Scientist: An aspartate on one of the target's helices sits among arginines and aromatic rings from the starting minibinder. The target is trafficking protein particle complex subunit 2-like protein, from Mucoromycota: MANINISCIAIIGKQNNPLYIKNFSPSHPDLKYHYIAHTSCDVMEERASMKAQDMYLGVLFSMEDLSVYGYMTNTKIKFITVLTVPDVIIKDLDMKNIFRRIHSAYVNHASNPFYEIDSQKMIKSKKFEQEIDAIGRGRAHEGGNRNSQIAPAP

The binder starts as: HHLSKEERKEKIERIIERIVRRAREALAYLREQGLFSKEERRELAKEMFKFYLKIFGFDFDEDDQKEVRRLMRKFLRDLD

Folding the sequences together gives this model.
Amino acid sequence: MANINISCIAIIGKQNNPLYIKNFSPSHPDLKYHYIAHTSCDVMEERASMKAQDMYLGVLFSMEDLSVYGYMTNTKIKFITVLTVPDVIIKDLDMKNIFRRIHSAYVNHASNPFYEIDSQKMIKSKKFEQEIDAIGRGRAHEGGNRNSQIAPAP
Amino acid sequence: HHLSKEERKEKIERIIERIVRRAREALAYLREQGLFSKEERRELAKEMFKFYLKIFGFDFDEDDQKEVRRLMRKFLRDLD
């Protein structure tokens, strides 16, 4: 079974301000993922101008053993997922599903009536952090699919 | 017809100013959050300059690349 090894998830606000950055892997220092997140903003802006119809931007660039994927909402919120490069091909559908889960977590957080839509503040919600952690560690495949064995009774 | 020497210089300077701006913004963020040592933030800025030159400066000639490296060294000096 192919396993997607997520090394980092980052969420960047409209003003290219980081809202959340999480390192999931000890193979690279936190500093590296911070520089990746900050530099990806310009790459995503350029890529989005070419692919205006699709929020999923695909691979932005690769470096060493990492591949950096981008996704930008219509409201210019940027999501970045960094993978350790596997021996197998990563399907676009799998990456889109990962980003849709990240997007859903962000939307759930942003739906809080006390959340400012244009906030530049870091996201500090424990529920949001737990959702991102589950995505990055693969636990949402288990939790997000509660009936992975059998569909529940009608 | 090719761009004039002045037009080319102006275009390159705008790209370099973007690199400096992004590096400064990243460092301000990290400093505000209390993340990483001063030495680590310096290393991040150096890596950002290298990365931007690689991605956006592929059509820079050797003189342009020297100018970027000169500005990088000045930027890093001002951080200390």

What are we looking at?

Colleague: That is the target's Asp42, on a helix that also presents Leu31, His34, Tyr35, His38 and Thr39 to the binder's first two helices. None of these binders has been made or assayed, so every structure and binding effect is a prediction.

Scientist: What do F51A and K54R do in the binder's second helix?

Colleague: The variant ranks higher and becomes the current lead. Phe51 lay against target Tyr35, Thr39 and Phe61, whereas alanine only grazes Thr39. Arg54 brushes target Met63, and binder Ile55 gains target Val43. Removing the ring may let the helix settle, though the two changes aren't separated.

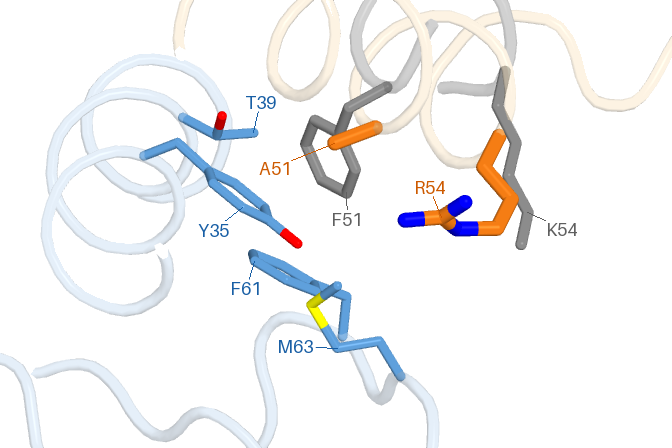
F51A and K54R near Tyr35, Thr39, Phe61 and Met63, with old side chains gray, new ones orange and target residues blue. These views use one predicted model apiece and draw its polar contacts as dashes; a bond that most other predictions lack is treated as absent in the text.

Scientist: And R18D, Y52L and F56M?

Colleague: Predicted affinity falls sharply, with no reliable placement of the binder. All three original residues touched target Asp42. Leucine cannot keep Tyr52's hydrogen bond to it, and Asp18 may bring charge repulsion.

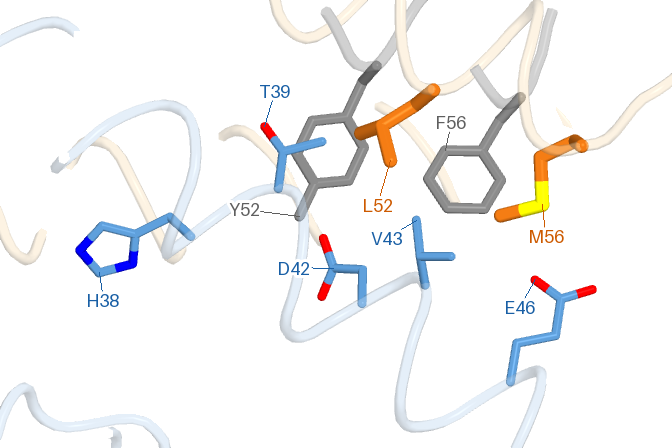
Y52L and F56M beside target Thr39, Asp42 and Val43.

Scientist: What about R22N, in the first helix?

Colleague: It is a far poorer predicted binder, and its position is uncertain. Arg22 formed salt bridges with target Asp42 and Glu45. Short, neutral asparagine presumably cannot replace them.

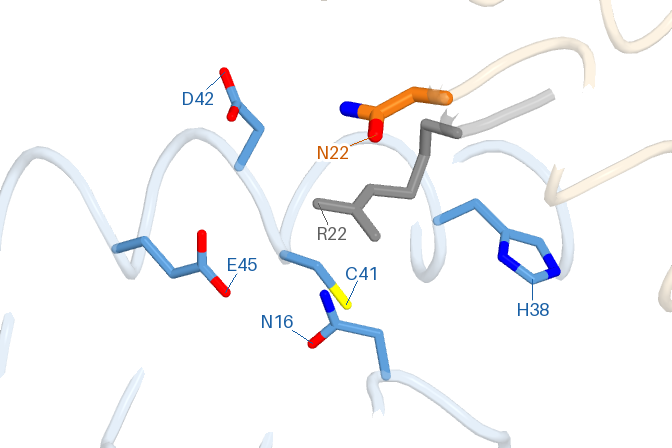
R22N with target His38, Asp42 and Glu45.

Scientist: What does Y52H do?

Colleague: It is expected to enhance affinity greatly, giving a new lead. Like tyrosine, histidine rests on target Thr39 and Asp42 and hydrogen-bonds to Asp42. Binder Arg22 now reaches target Cys41, and Phe56 reaches target Glu46, so the smaller ring may allow a closer fit.

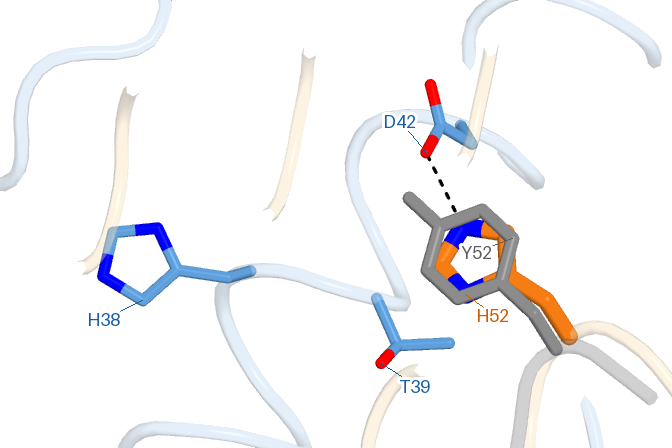
Y52H with target His38, Thr39 and Asp42.

Scientist: How about R18M, E25Q and E40Q?

Colleague: Predicted affinity rises, and all three carry forward. Met18 stays against target Asp42 but gives up arginine's salt bridge to Glu46. Gln25 skims target Gln15 and Asn16, while Gln40 stays on target Leu31. Shedding negative charge may suit this acidic site, but the contacts don't explain the gain.

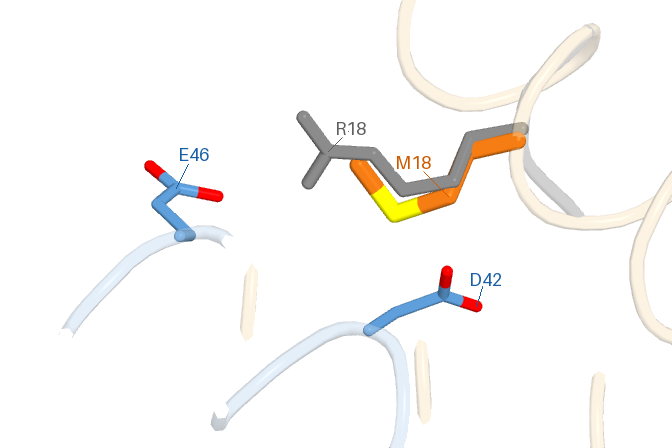
R18M beside target Asp42 and Glu46.

Scientist: And R22Y, L44F and A51I?

Colleague: That variant ranks far lower. Tyr22 hydrogen-bonds to target Glu45 and Glu46, but arginine's salt bridges are gone. In the second helix, Phe44 adds target His38, and Ile51 spreads across target Tyr35, Thr39, Phe61 and Met63. The extra packing may not repay the lost charge, or may itself crowd the interface.

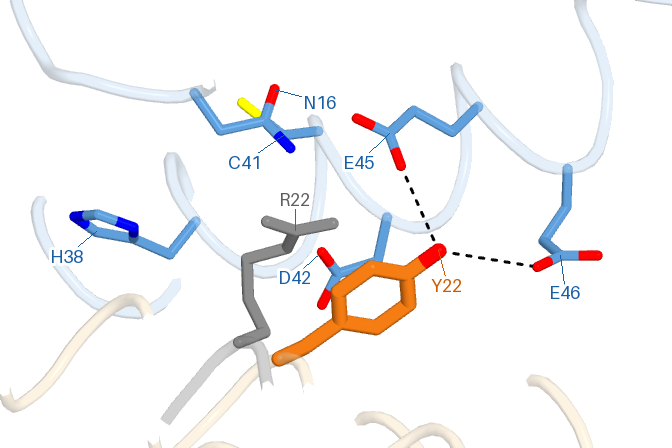
R22Y with target Asp42, Glu45 and Glu46.

Scientist: What happens with Y29R, H52T and I55V?

Colleague: They are predicted to destabilize the complex severely, leaving no trustworthy arrangement. Tyr29 covered target Pro18 and Met122, and Ile55 covered target Val43 and Phe61. Threonine may be too short for His52's hydrogen bond, but any of the three could be responsible.

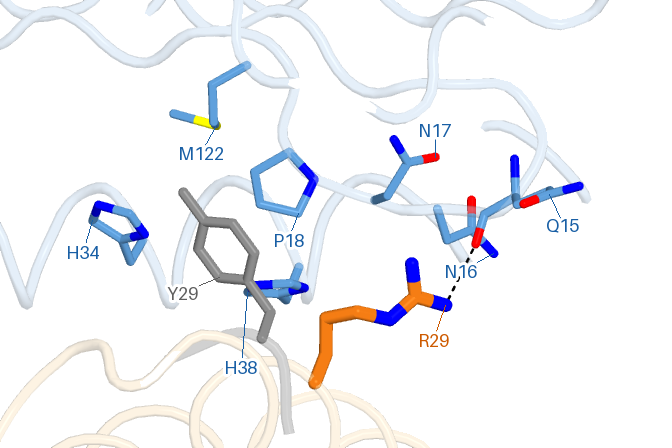
Y29R near target Pro18 and Met122.

Scientist: Take F36K, A51S and H52I.

Colleague: Again predicted affinity falls steeply, and the binder cannot be placed with confidence. Phe36, in the loop between the helices, lay over target Asp30, Leu31 and His34. Lysine lacks that flat surface, Ser51 adds polarity, and Ile52 cannot hydrogen-bond to target Asp42.

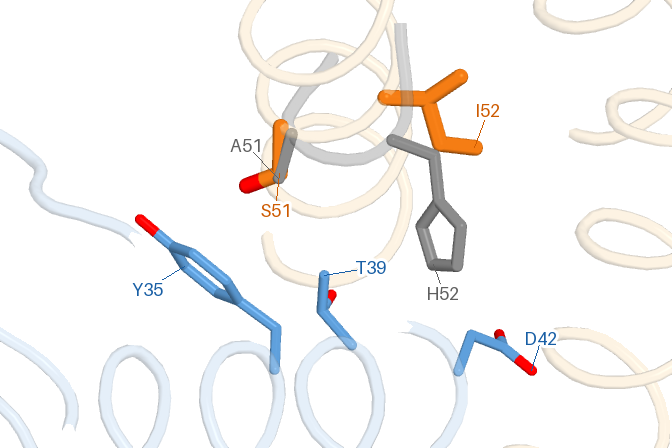
H52I and A51S, overlaid on the earlier design's pose, with target Tyr35, Thr39 and Asp42.

Scientist: And H52F alone?

Colleague: It is a much poorer predicted binder. Phenylalanine still contacts target Thr39 and Asp42, but the hydrogen bond disappears, as does binder Arg22's salt bridge to target Glu45. Tyrosine and histidine could both donate that hydrogen bond, which suggests that a ring alone is insufficient.

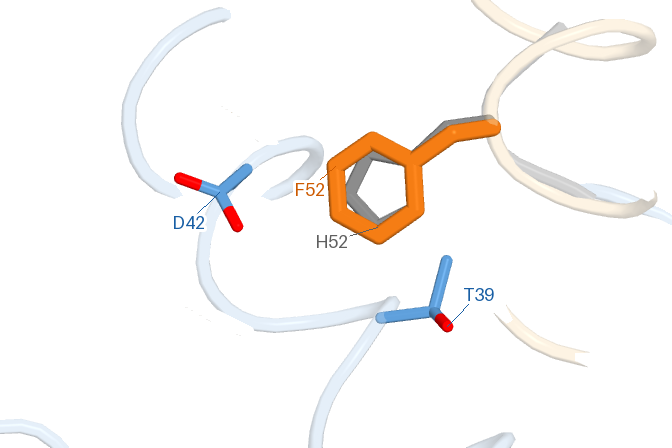
H52F with target Thr39 and Asp42.

Scientist: What of R22H, Y29K and M48S?

Colleague: They are expected to reduce affinity greatly. His22 hydrogen-bonds to target Asp42 without making salt bridges. Lys29 leaves target Pro18 and Met122 for Asn17. Ser48 trades methionine's packing on target Tyr35 and His38 for a hydrogen bond to His38. These polar contacts seem poor compensation.

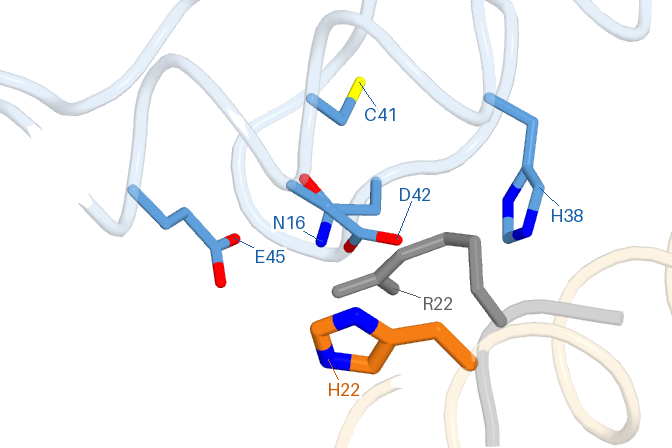
R22H with target His38, Asp42 and Glu45.

Scientist: How do M18N, F36H and E47S fare?

Colleague: The variant ranks well below the current lead. Asn18 and Ser47 keep their respective target partners, Asp42 and Tyr35, but His36 loses the patch around target Leu31. Binder Gln40 also lets go of Leu31, so that end may have loosened.

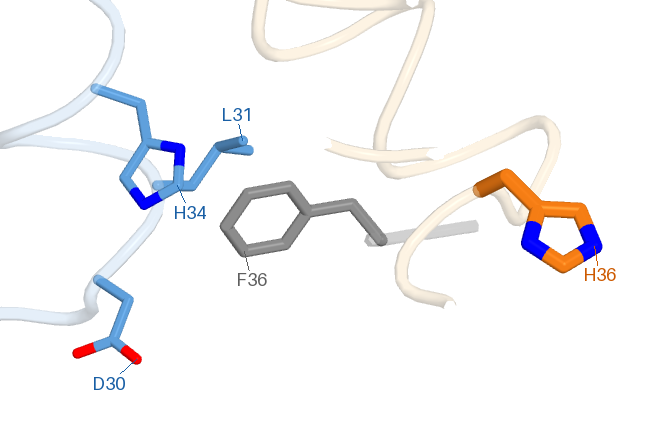
F36H near target Asp30, Leu31 and His34.

Scientist: And Q40E, R41A and D63E?

Colleague: Predicted affinity falls. Glu40 only brushes target Leu31, where glutamine sat firmly, perhaps because a charge suits that nonpolar surface less well. Binder positions 41 and 63 make no lasting target contact before or after, so their part is unclear.

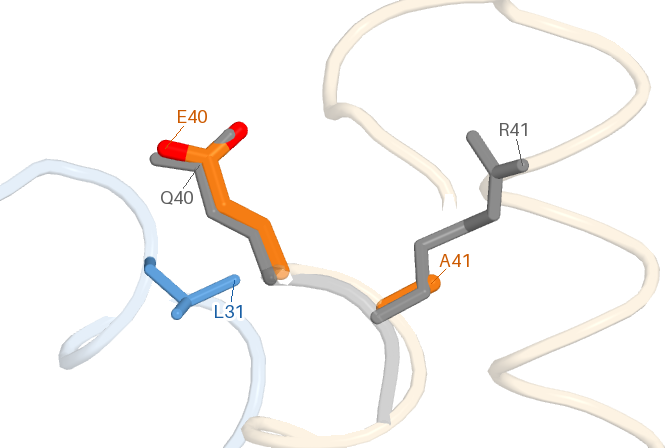
Q40E and R41A with target Leu31.

Scientist: What about E43R and F56M?

Colleague: This is a poorer predicted binder. Arg43 keeps glutamate's contact with target Leu31. Phe56 spanned target Asp42, Val43 and Glu46, while methionine just grazes Glu46, making the lost ring the likelier cause.

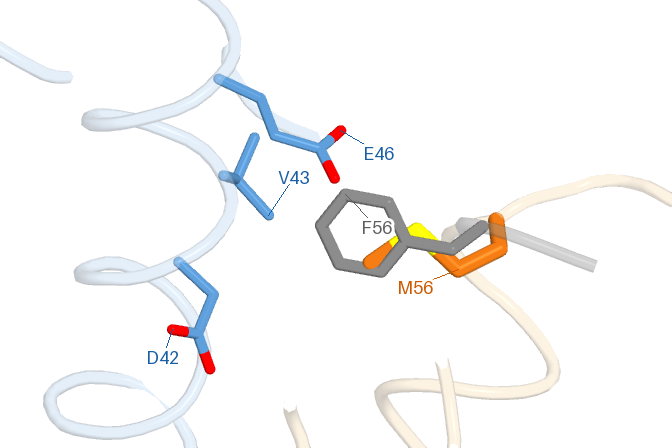
F56M with target Asp42, Val43 and Glu46.

Scientist: And R22S, I55L and F56E?

Colleague: They are predicted to destabilize the complex badly, and no dependable binding mode emerges. Ser22 cannot form salt bridges, Leu55 reshapes a nonpolar contact, and Glu56 puts an acid where the ring met target Asp42 and Glu46, probably inviting repulsion.

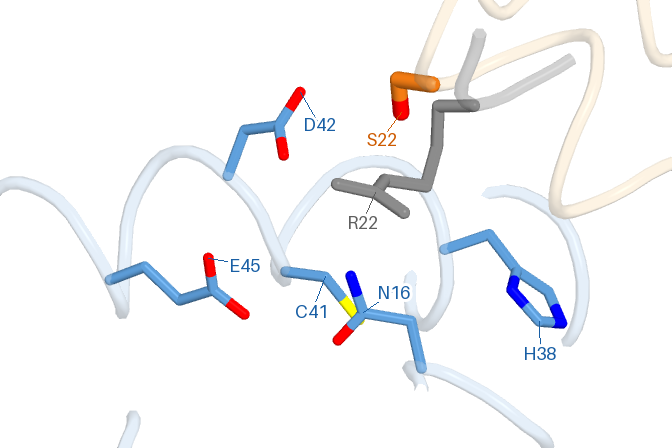
R22S with target Asn16, Asp42 and Glu45.

Scientist: What comes of A26L, Q33M and F36H?

Colleague: The variant ranks much lower. Ala26 touched only target His38; leucine also reaches His34 and Tyr35, possibly wedging the helices apart. Met33 loses glutamine's faint contact with target Met122, and His36 keeps only Leu31 from phenylalanine's target patch.

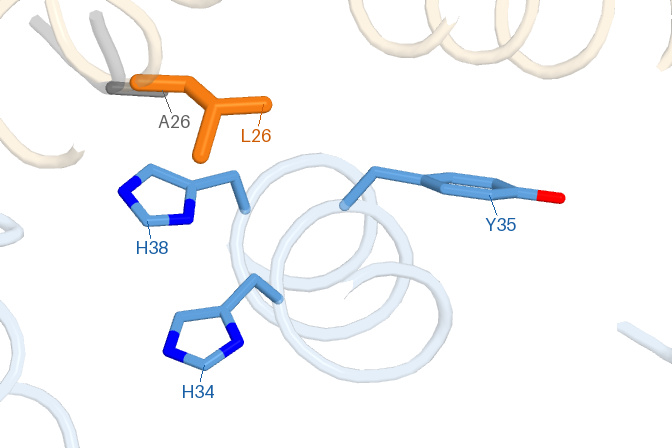
A26L with target His34, Tyr35 and His38.

Scientist: And R22K, Y29D and M48Y?

Colleague: Predicted affinity falls a long way, with the binder's placement unresolved. Lysine keeps the charge but lacks arginine's forked tip. Asp29 removes a ring from target Pro18, and Tyr48 may crowd target Tyr35 and His38, so lysine cannot be judged separately.

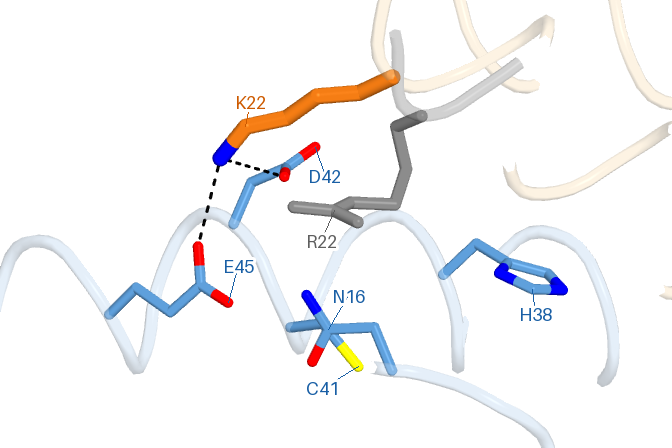
R22K with target Cys41, Asp42 and Glu45.

Scientist: How about Y29V, E47M and A51G?

Colleague: Predicted affinity is essentially unchanged, so the current lead stays. Val29 holds target Pro18 without Met122, Met47 stays on target Tyr35, and Gly51 skims Tyr35 instead of Thr39. Binder Gln25 gains a hydrogen bond to the backbone of target Asn16. Position 29 apparently can do without a ring.

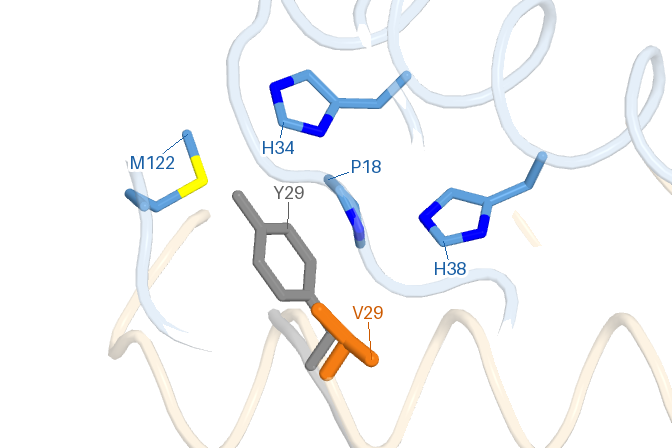
Y29V near target Pro18 and Met122.

Scientist: And L44F, E47G and I55A?

Colleague: They are expected to enhance affinity, and the variant takes the lead. Phe44 adds target His38 to leucine's Leu31, His34 and Tyr35. Gly47 hardly meets Tyr35, and Ala55 keeps target Phe61 but loses Val43. Binder Ala51 now nestles against target Tyr35, Thr39 and Phe61, so smaller neighbors may let the helix approach. L44F also appeared in a much lower-ranked variant, and cannot take the credit alone.

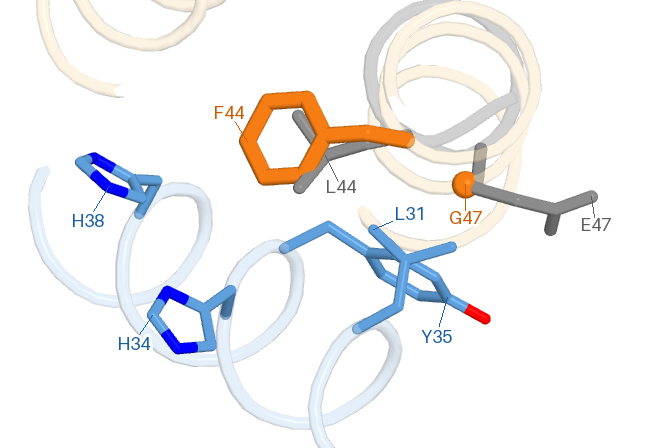
L44F and E47G with target Leu31, His34, Tyr35 and His38.

Scientist: Which design is best overall?

Colleague: That one, which ranks far above the start and has a confidently modelled interface. It carries R18M, E25Q, E40Q, L44F, E47G, F51A, Y52H, K54R and I55A: HHLSKEERKEKIERIIEMIVRRARQALAYLREQGLFSKEQRREFAKGMFKAHLRAFGFDFDEDDQKEVRRLMRKFLRDLD

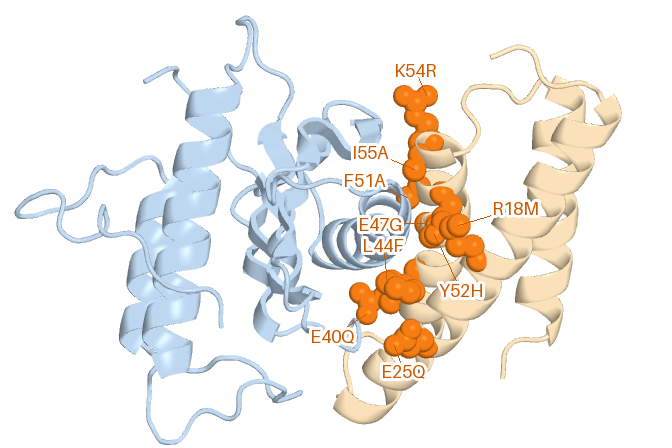
The final complex, with the target pale blue, the binder pale orange and side chains that differ from the start as orange spheres.

Scientist: So what does this target want from a binder?

Colleague: The predictions favor Arg22 pairing with target Asp42 and Glu45, and His52 hydrogen-bonding to target Asp42 and Thr39. Single changes support both choices.

The other preferences rest on combined changes. They favor nonpolar cover from binder Phe36, Phe44 and Met48 along the target's Leu31 to His38 stretch, and from Phe56 over target Val43. Small residues at binder positions 26, 51 and 55 seem to permit close packing, and neutral glutamines suit 25 and 40. At the edge, binder Lys50 pairs with target Glu64, and Arg54 hydrogen-bonds to the backbone of target Ser62.

The predictions argue against replacing Arg22, putting a purely nonpolar side chain at 52, giving up the rings at 36 or 56, or placing acids near the target's Asp42 and Glu46.